Mutating a minibinder against a Fur family regulator

The target is a Fur family transcriptional regulator from Bacteroidales.

Target sequence: MASLLSVQQARERLSGFLKLNEMRQTPERFAILEAVWKIRRQFAASDVISRMEESGFRVSRSTVYQTLALLCKCGLLSLLPLEPGEIRYAVARSGFLHLVCTSCGKIREEKDPTVAAHFRGRKFEAFTPAYFSTVVYGVCSTCARRARRGAKASGKKTEY

Starting binder sequence: GLSEEELEKEAEEKIAELMAAGDDDLASILAKVMDFFERKGLKDFKESHQIFQKVYYKVKRSQ

In silico complex, binder last:
Amino acid sequence: MASLLSVQQARERLSGFLKLNEMRQTPERFAILEAVWKIRRQFAASDVISRMEESGFRVSRSTVYQTLALLCKCGLLSLLPLEPGEIRYAVARSGFLHLVCTSCGKIREEKDPTVAAHFRGRKFEAFTPAYFSTVVYGVCSTCARRARRGAKASGKKTEY
Amino acid sequence: GLSEEELEKEAEEKIAELMAAGDDDLASILAKVMDFFERKGLKDFKESHQIFQKVYYKVKRSQ
């Protein structure tokens, strides 16, 4: 609950970052923020473009990629590990894990409040934390079953 | 029109240049390379990302 900024808090974070870096407060940047803040799953730049078009707000591909990069830099988005296909992002929020299958590349989110509690209670030397993002690499059950079938079909890979 | 090999070579040079200039954040490099690809006529997101990922990690590992 307290681990996800409101859209107003996110706008303030972006505005402050832009001001600190002497960057323009363009309506496109805030429109992209508003659109992504509603997404509760991983997304790609093409998803953002489609959502903006559905809202009647046209933006260039370049503006979308640049803005997504800005949102990552100010801690509002996490860039997810690379996998086949488009690079993906998620809204940064404490207490969620991104589970990445190294075999098929699918990503799912899992709530884990224990991780959030751990970092919330921890002190960092000369550092004031704002957000964290946790990625766990592994193999999903579908890919694990597929690998076991392949090993069994070859007649030797299954260990006892 | 550039061939895939030509696009890969130019993207490799651009990524290396960006890293040498201190702009080594993945999301920022992605934004600049995707802009470069679009100006060279590569409009397909999936193809652009496949080329980007191949070349980015090639340059990163050689650093």

Every structure and outcome here was computed, with a predicted interface score rather than an assay deciding each comparison.

The first step combined A27V and K43R, and predicted binding was weaker than for the starting design. The binder's A27, on helix 2, had rested against target A69 and C72, while its loop residue K43 made a backbone hydrogen bond with target R61. The variant could not be placed reliably. A branched valine may have crowded the alanine's site, though the arginine could also have contributed.

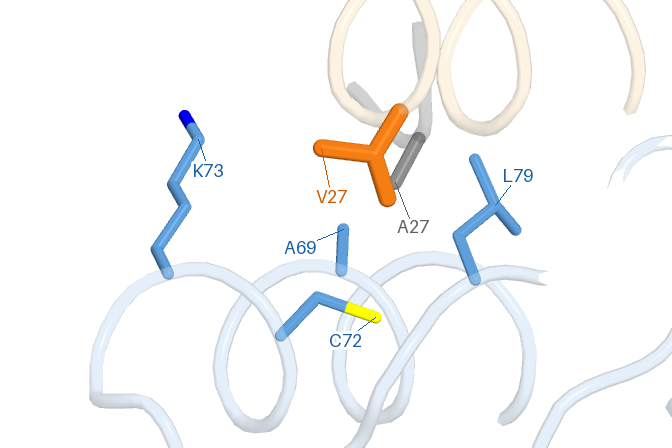
A27V beside target A69, C72, K73 and L79, with the old side chain in gray, the new one in orange and target residues in blue. Only one of the repeated predictions is pictured each time, with dashes for its possible hydrogen bonds; a bond that most other predictions lack is treated as absent in the text.

Next came A31G with E38Y, which underperformed badly in silico and left the binding mode uncertain. On the binder's helix 2, A31 had lain against target Y65 and Q66, and E38 against target R61. Glycine removes a methyl group and tends to loosen a helix, while tyrosine puts a neutral ring where an acid faced an arginine. Either could account for the loss.

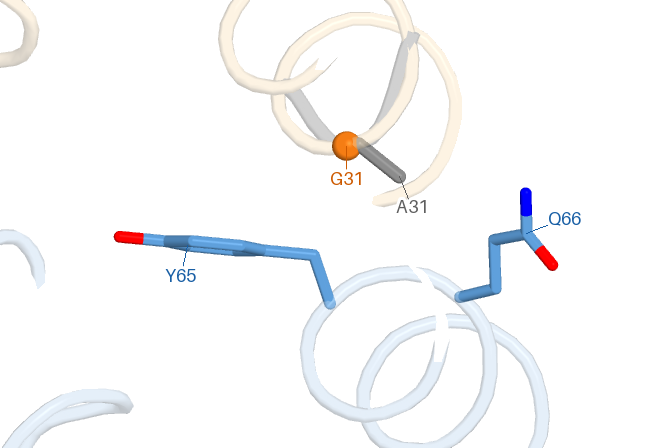
A31G near target Y65 and Q66, with the variant laid onto the earlier design's pose.

L42F, in the binder's loop between helices 2 and 3, was inferior by the score. Leucine and phenylalanine both only grazed target R61, so the larger ring gained nothing, and the contacts do not explain the decline.

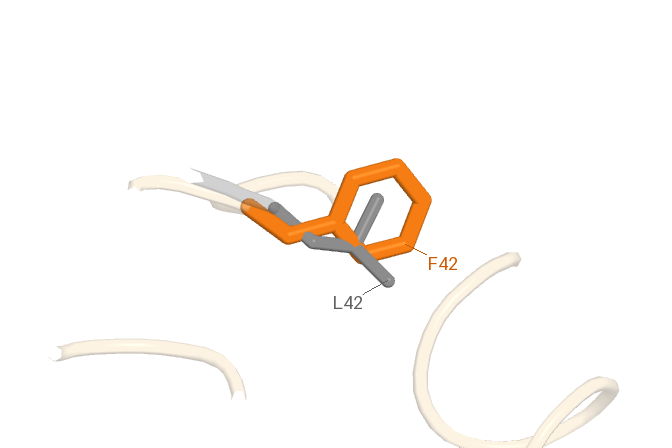
L42F, with no target residue close enough to be drawn.

With L30A and K43Q together, the modelled interface deteriorated sharply, and no dependable pose emerged. The binder's L30 had reached from helix 2 to target Y65 and I87, a hydrophobic contact that alanine is probably too short to maintain. The bond from binder K43 to target R61 used the backbone and should depend less on the side chain, but this step could not separate the two mutations.

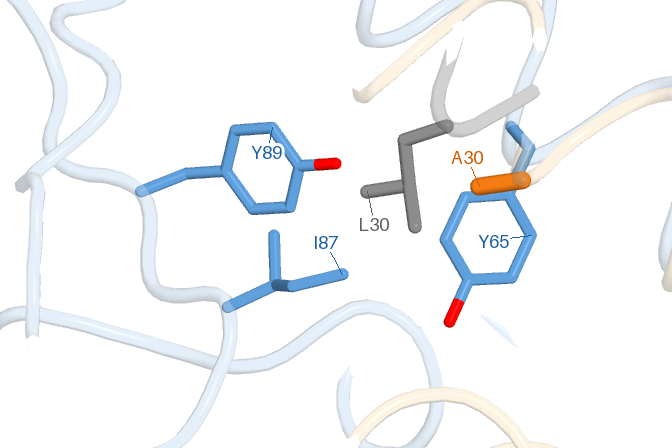
L30A with target Y65, I87 and Y89.

The pair L42I and Y57F was predicted to bind worse than the start. In the binder's loop, isoleucine lost the faint touch that leucine had made with target R61. On its helix 3, phenylalanine still leaned on target L82, as tyrosine had. These small differences do not show whether the branched loop residue or the missing hydroxyl mattered.

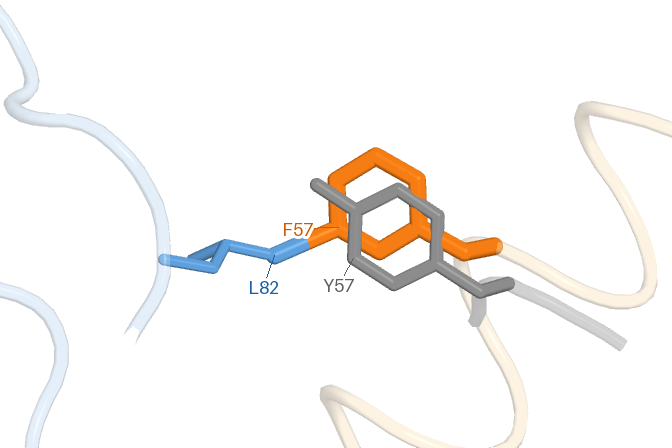
Y57F next to target L82.

A31R on its own made predicted binding much weaker. The binder's alanine had fitted against target Y65 and Q66, and with arginine there the model found no convincing arrangement of the complex. Helix 2 probably approaches the target too closely at this point to admit a long, charged side chain.

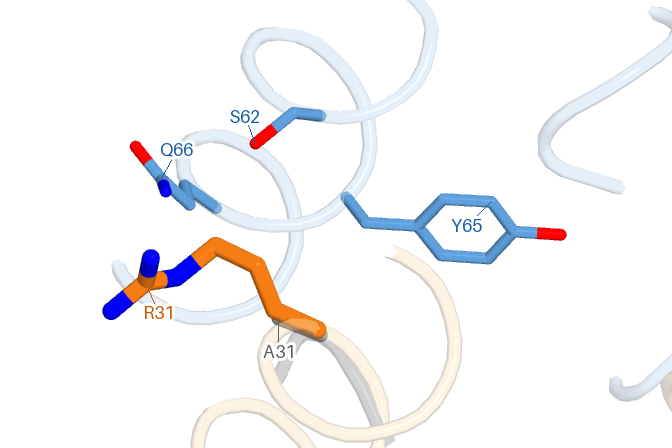
A31R near target S62, Y65 and Q66, with the variant laid onto the earlier design's pose.

S48L, on the binder's helix 3, underperformed in silico. Serine had just brushed target R61, whereas leucine found no lasting partner. Binder L26 picked up target I87, but binder H49 lost its packing on that residue and binder E38 lost its packing on target R61. The added bulk seems to have disturbed neighbouring contacts without supplying one of its own.

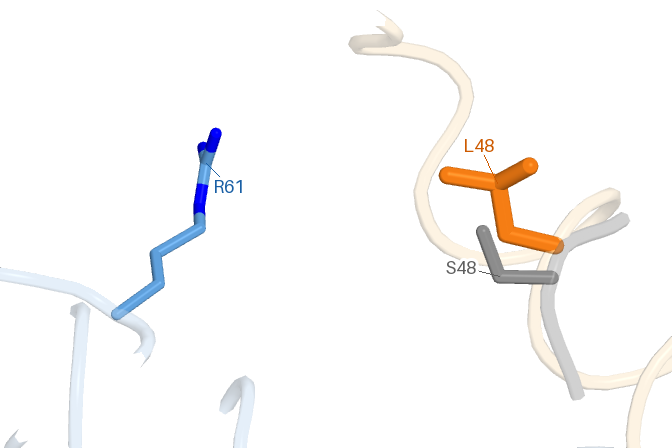
S48L beside target R61.

The following step joined L26I to E38K and was far inferior by the score, with no trustworthy pose. The binder's L26, on helix 2, had been in contact with target L79, and isoleucine changes the shape of that hydrophobic contact. Lysine at binder position 38 would bring a positive charge up to target R61. Repulsion is a plausible cause, although the isoleucine may share responsibility.

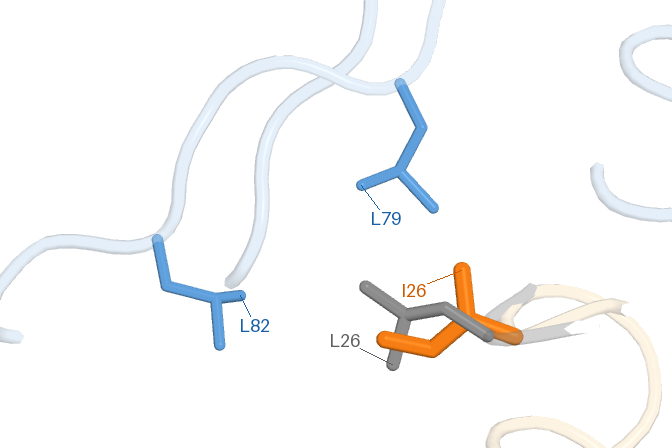
L26I near target L79 and L82, with the variant laid onto the earlier design's pose.

K43Q alone left predicted binding essentially unchanged, and it was not kept. The binder's glutamine preserved the backbone hydrogen bond with target R61, so the lysine's charge appeared dispensable. This also pointed to L30A as the likelier source of trouble when the two were combined.

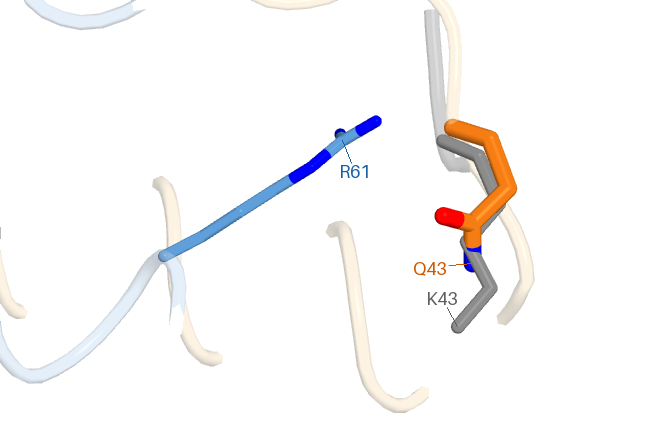
K43Q beside target R61.

F45K was predicted to bind worse. From helix 3, the binder's phenylalanine had spread across target S46, I49, R61, Y65 and E86. With lysine the binder adopted a different pose, in which the new residue made only a glancing contact with target S55. A positive side chain may be unwelcome so near target R61.

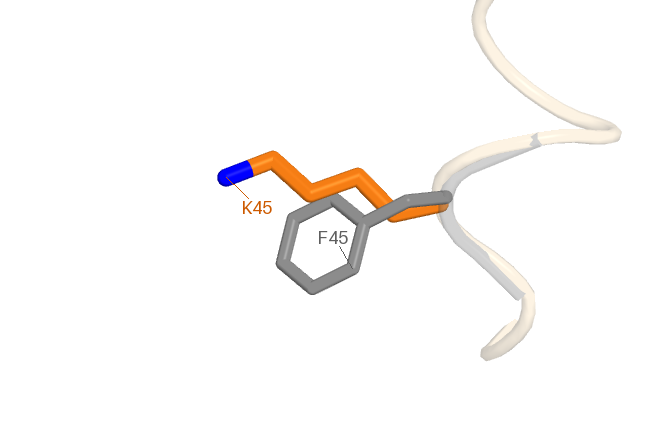
F45K, with the old binder laid onto the new pose and no target residue close enough to be drawn.

For K46N, one residue further along the binder's helix 3, the score showed no real difference. Lysine had no consistent contact and asparagine only skimmed target E86, as might be expected at the fringe of an interface. The starting design remained the running best.

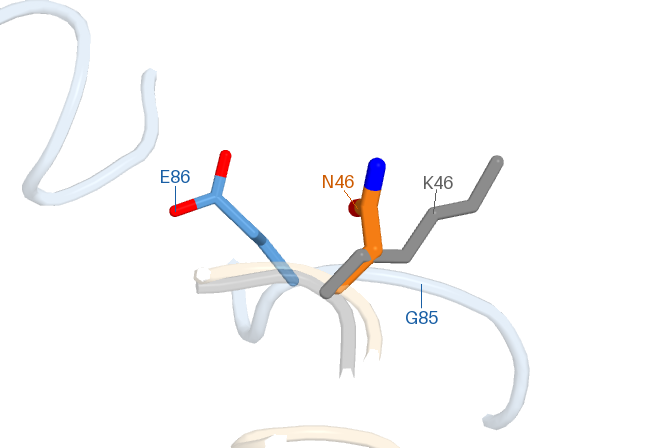
K46N near target G85 and E86.

With F45N the modelled interface improved, and this variant became the running best. The binder's asparagine gave up the ring's broad packing and scarcely reached target E86. However, neighbouring binder D44 now lay against target R61, formed a salt bridge with it and hydrogen-bonded to target Y65, while the backbone bond from binder K43 disappeared. Removing the ring may have let polar groups approach these two target residues. Despite its many contacts, phenylalanine was not the best occupant in the model.

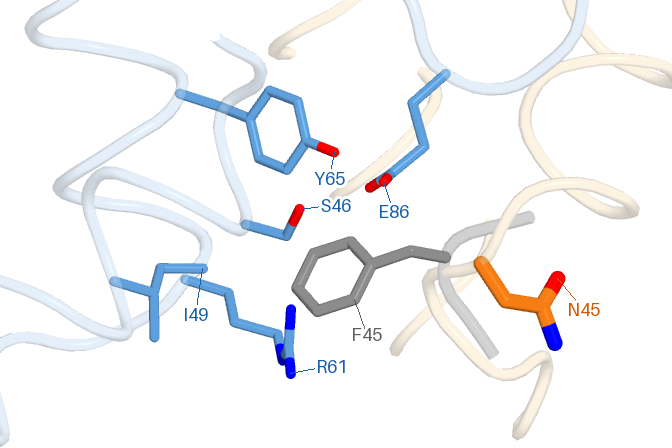
F45N among target S46, I49, R61, Y65 and E86.

Adding D23E and H49E gave a design that outperformed the running best in silico, and both were carried forward. Binder position 23, in a loop, had no stable contact with either acid. On helix 3, the binder's E49 retained the histidine's hydrogen bonds to target Y65 and the backbone of target I87, along with its packing on target Y65 and E86, although it now sat near the like charge of E86.

Elsewhere, binder M34 gained packing and a backbone hydrogen bond with target R61, binder D35 settled against target S62, and binder D44 lost its recent contacts. Position 49 was the likelier contributor because it touched the target, but the step did not isolate it.

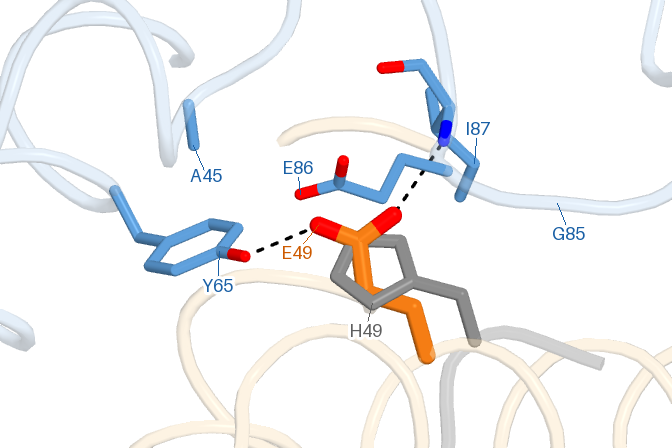
H49E with target A45, Y65, G85, E86 and I87.

L30A was then tried alone on this background, and predicted binding was far weaker. Where the binder's leucine had contacted both target Y65 and I87, alanine hardly reached I87. Binder A27 also lost its packing on target C72, as did binder M34 on target R61 and binder K46 on target E86. Such widespread losses suggest that the leucine seats helix 2 as a whole.

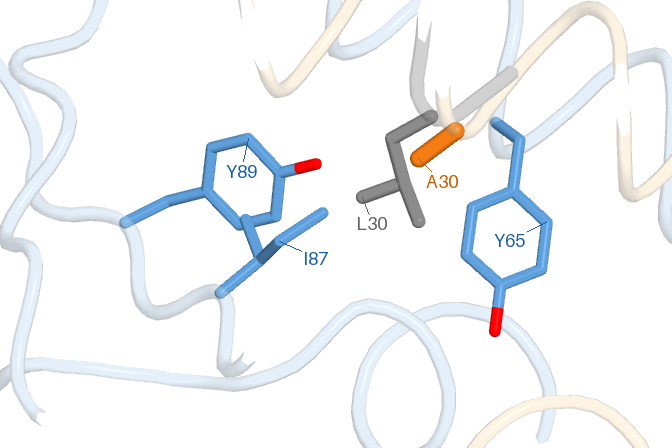
L30A in the later background, with target Y65, I87 and Y89.

E38D was superior by the score and became the new running best. The binder's shorter acid kept the salt bridge that glutamate had by now formed with target R61, without the accompanying packing. Binder E49 gained contact with target I87 and was no longer close to the charge of target E86, while binder M34 lost its backbone bond and binder K46 its contact with target E86. Aspartate may have held the charge pair in a geometry that suited the rest of the interface better.

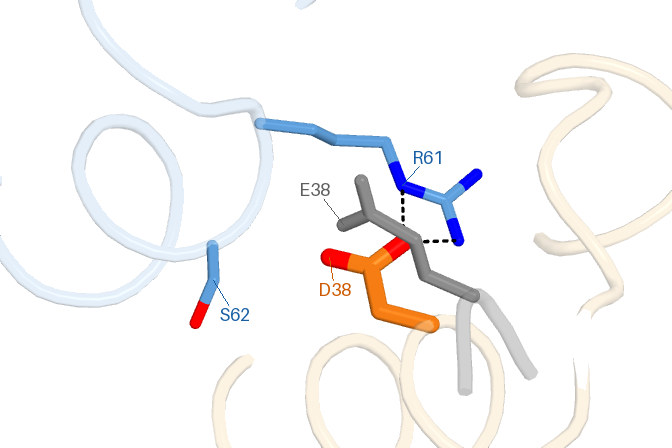
E38D beside target R61 and S62.

E49Q made the modelled interface deteriorate. The binder's glutamine still hydrogen-bonded to target Y65, but lost the bond to the backbone of target I87 and the packing on both residues. Binder L26 also let go of target L82, and binder Q53 of the backbone of target E83. The two side chains are nearly the same size, so the difference probably lay in the carboxylate, whose two oxygens can both accept hydrogen bonds.

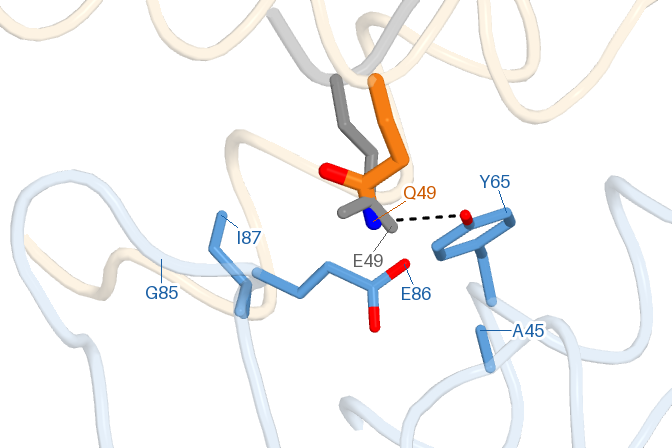
E49Q with target A45, Y65, G85, E86 and I87.

N45A was predicted to bind worse than the running best. By this stage the binder's asparagine was hydrogen-bonded to target Y65, whereas alanine made only slight contact with target R61 and Y65. Binder M34 and K46 recovered the contacts lost with E38D, but binder E49 gave up its packing on target I87 and again lay near target E86. Smallness alone seemed insufficient here, and the neutral amide probably contributed something of its own.

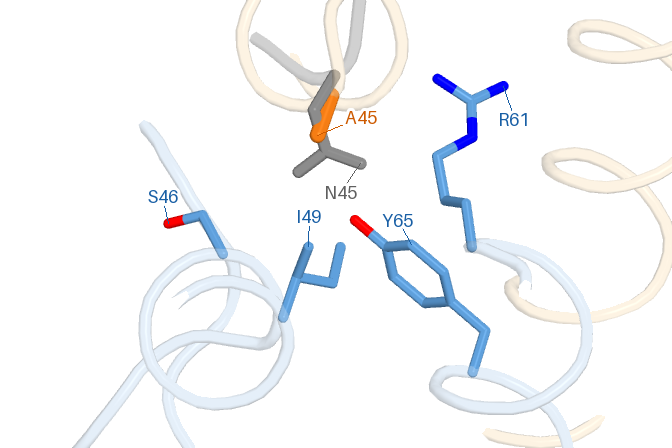
N45A among target S46, I49, R61 and Y65.

E49V underperformed by a wide margin in silico, and the binder's placement became uncertain. Valine's side chain can form neither of the hydrogen bonds that the binder's glutamate made with target Y65 and the backbone of target I87. This fits a need for polar reach at the site, which histidine had offered too, and glutamine in part.

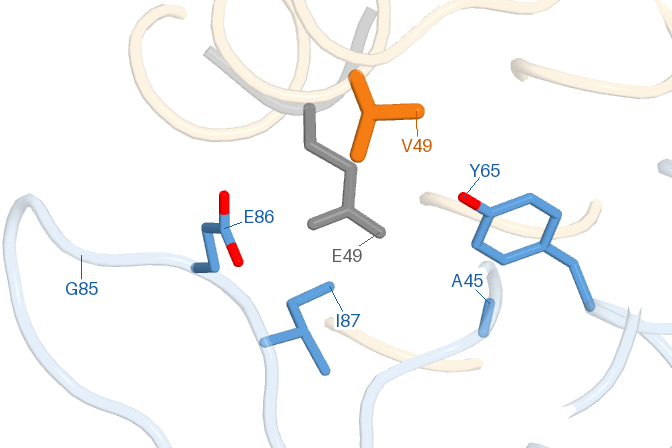
E49V with target A45, Y65, G85, E86 and I87.

E23K together with A27K was much inferior by the score. In the binder's loop, E23 had lightly touched target K73, and the lysine there made no regular contact. On helix 2, the binder's K27 still met target A69 and C72 and extended to target L79. However, binder L26 lost both target L79 and L82, and binder Q53 lost its bond to the backbone of target E83. The long side chain may have displaced L26, though the charge reversal near target K73 could also have hurt.

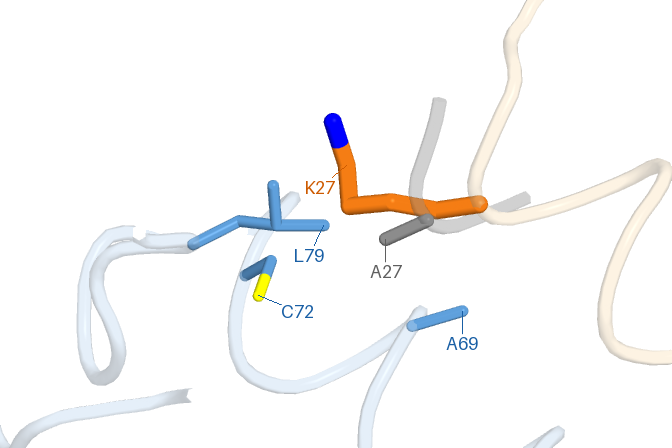
A27K beside target A69, C72 and L79.

The best design overall therefore carried D23E, E38D, F45N and H49E. It had a confidently modelled interface and was predicted to bind far better than the start.

Final binder sequence: GLSEEELEKEAEEKIAELMAAGEDDLASILAKVMDFFDRKGLKDNKESEQIFQKVYYKVKRSQ

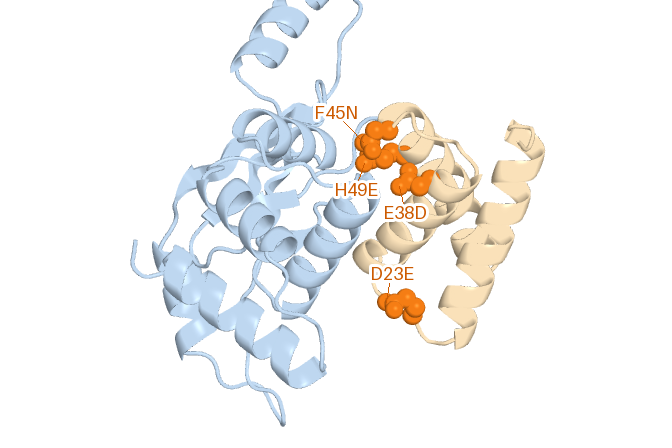
The final complex, with the target in pale blue, the binder in pale orange and side chains that differ from the start as orange spheres.

For this target, the predictions favor a binder that combines hydrophobic packing with well-placed polar groups around target Y65, I87 and R61. On binder helix 2, position 30 needs a substantial hydrophobic side chain such as leucine against target Y65 and I87, with M34 also covering target Y65 and R61. Alanine looks safest at binder positions 27 and 31, although only A31R tested either site alone. In the final model, binder L26, F52, Y56 and Y57 covered the hydrophobic patch of target L79, L82 and I87, and binder D35 and Q53 hydrogen-bonded to target S62 and the backbone of target E83 and G85, respectively. These contacts were mostly retained rather than tested individually.

Among the binder's polar positions, the predictions favor aspartate at 38 to pair with target R61, asparagine at 45 to bond with target Y65, and glutamate at 49 to link target Y65 with the backbone of target I87. Serine at 48 and the loop backbone at 42 and 43 supplied further hydrogen bonds to target R61, while the side chains at 43 and 46 each tolerated a neutral amide. The changes to avoid in the binder are trimming L30, adding bulk at 31, 42 or 48, replacing the acid at 49 with an amide or a hydrophobic group, and introducing positive charge at 45 or, less certainly, at 23, 27 or 38.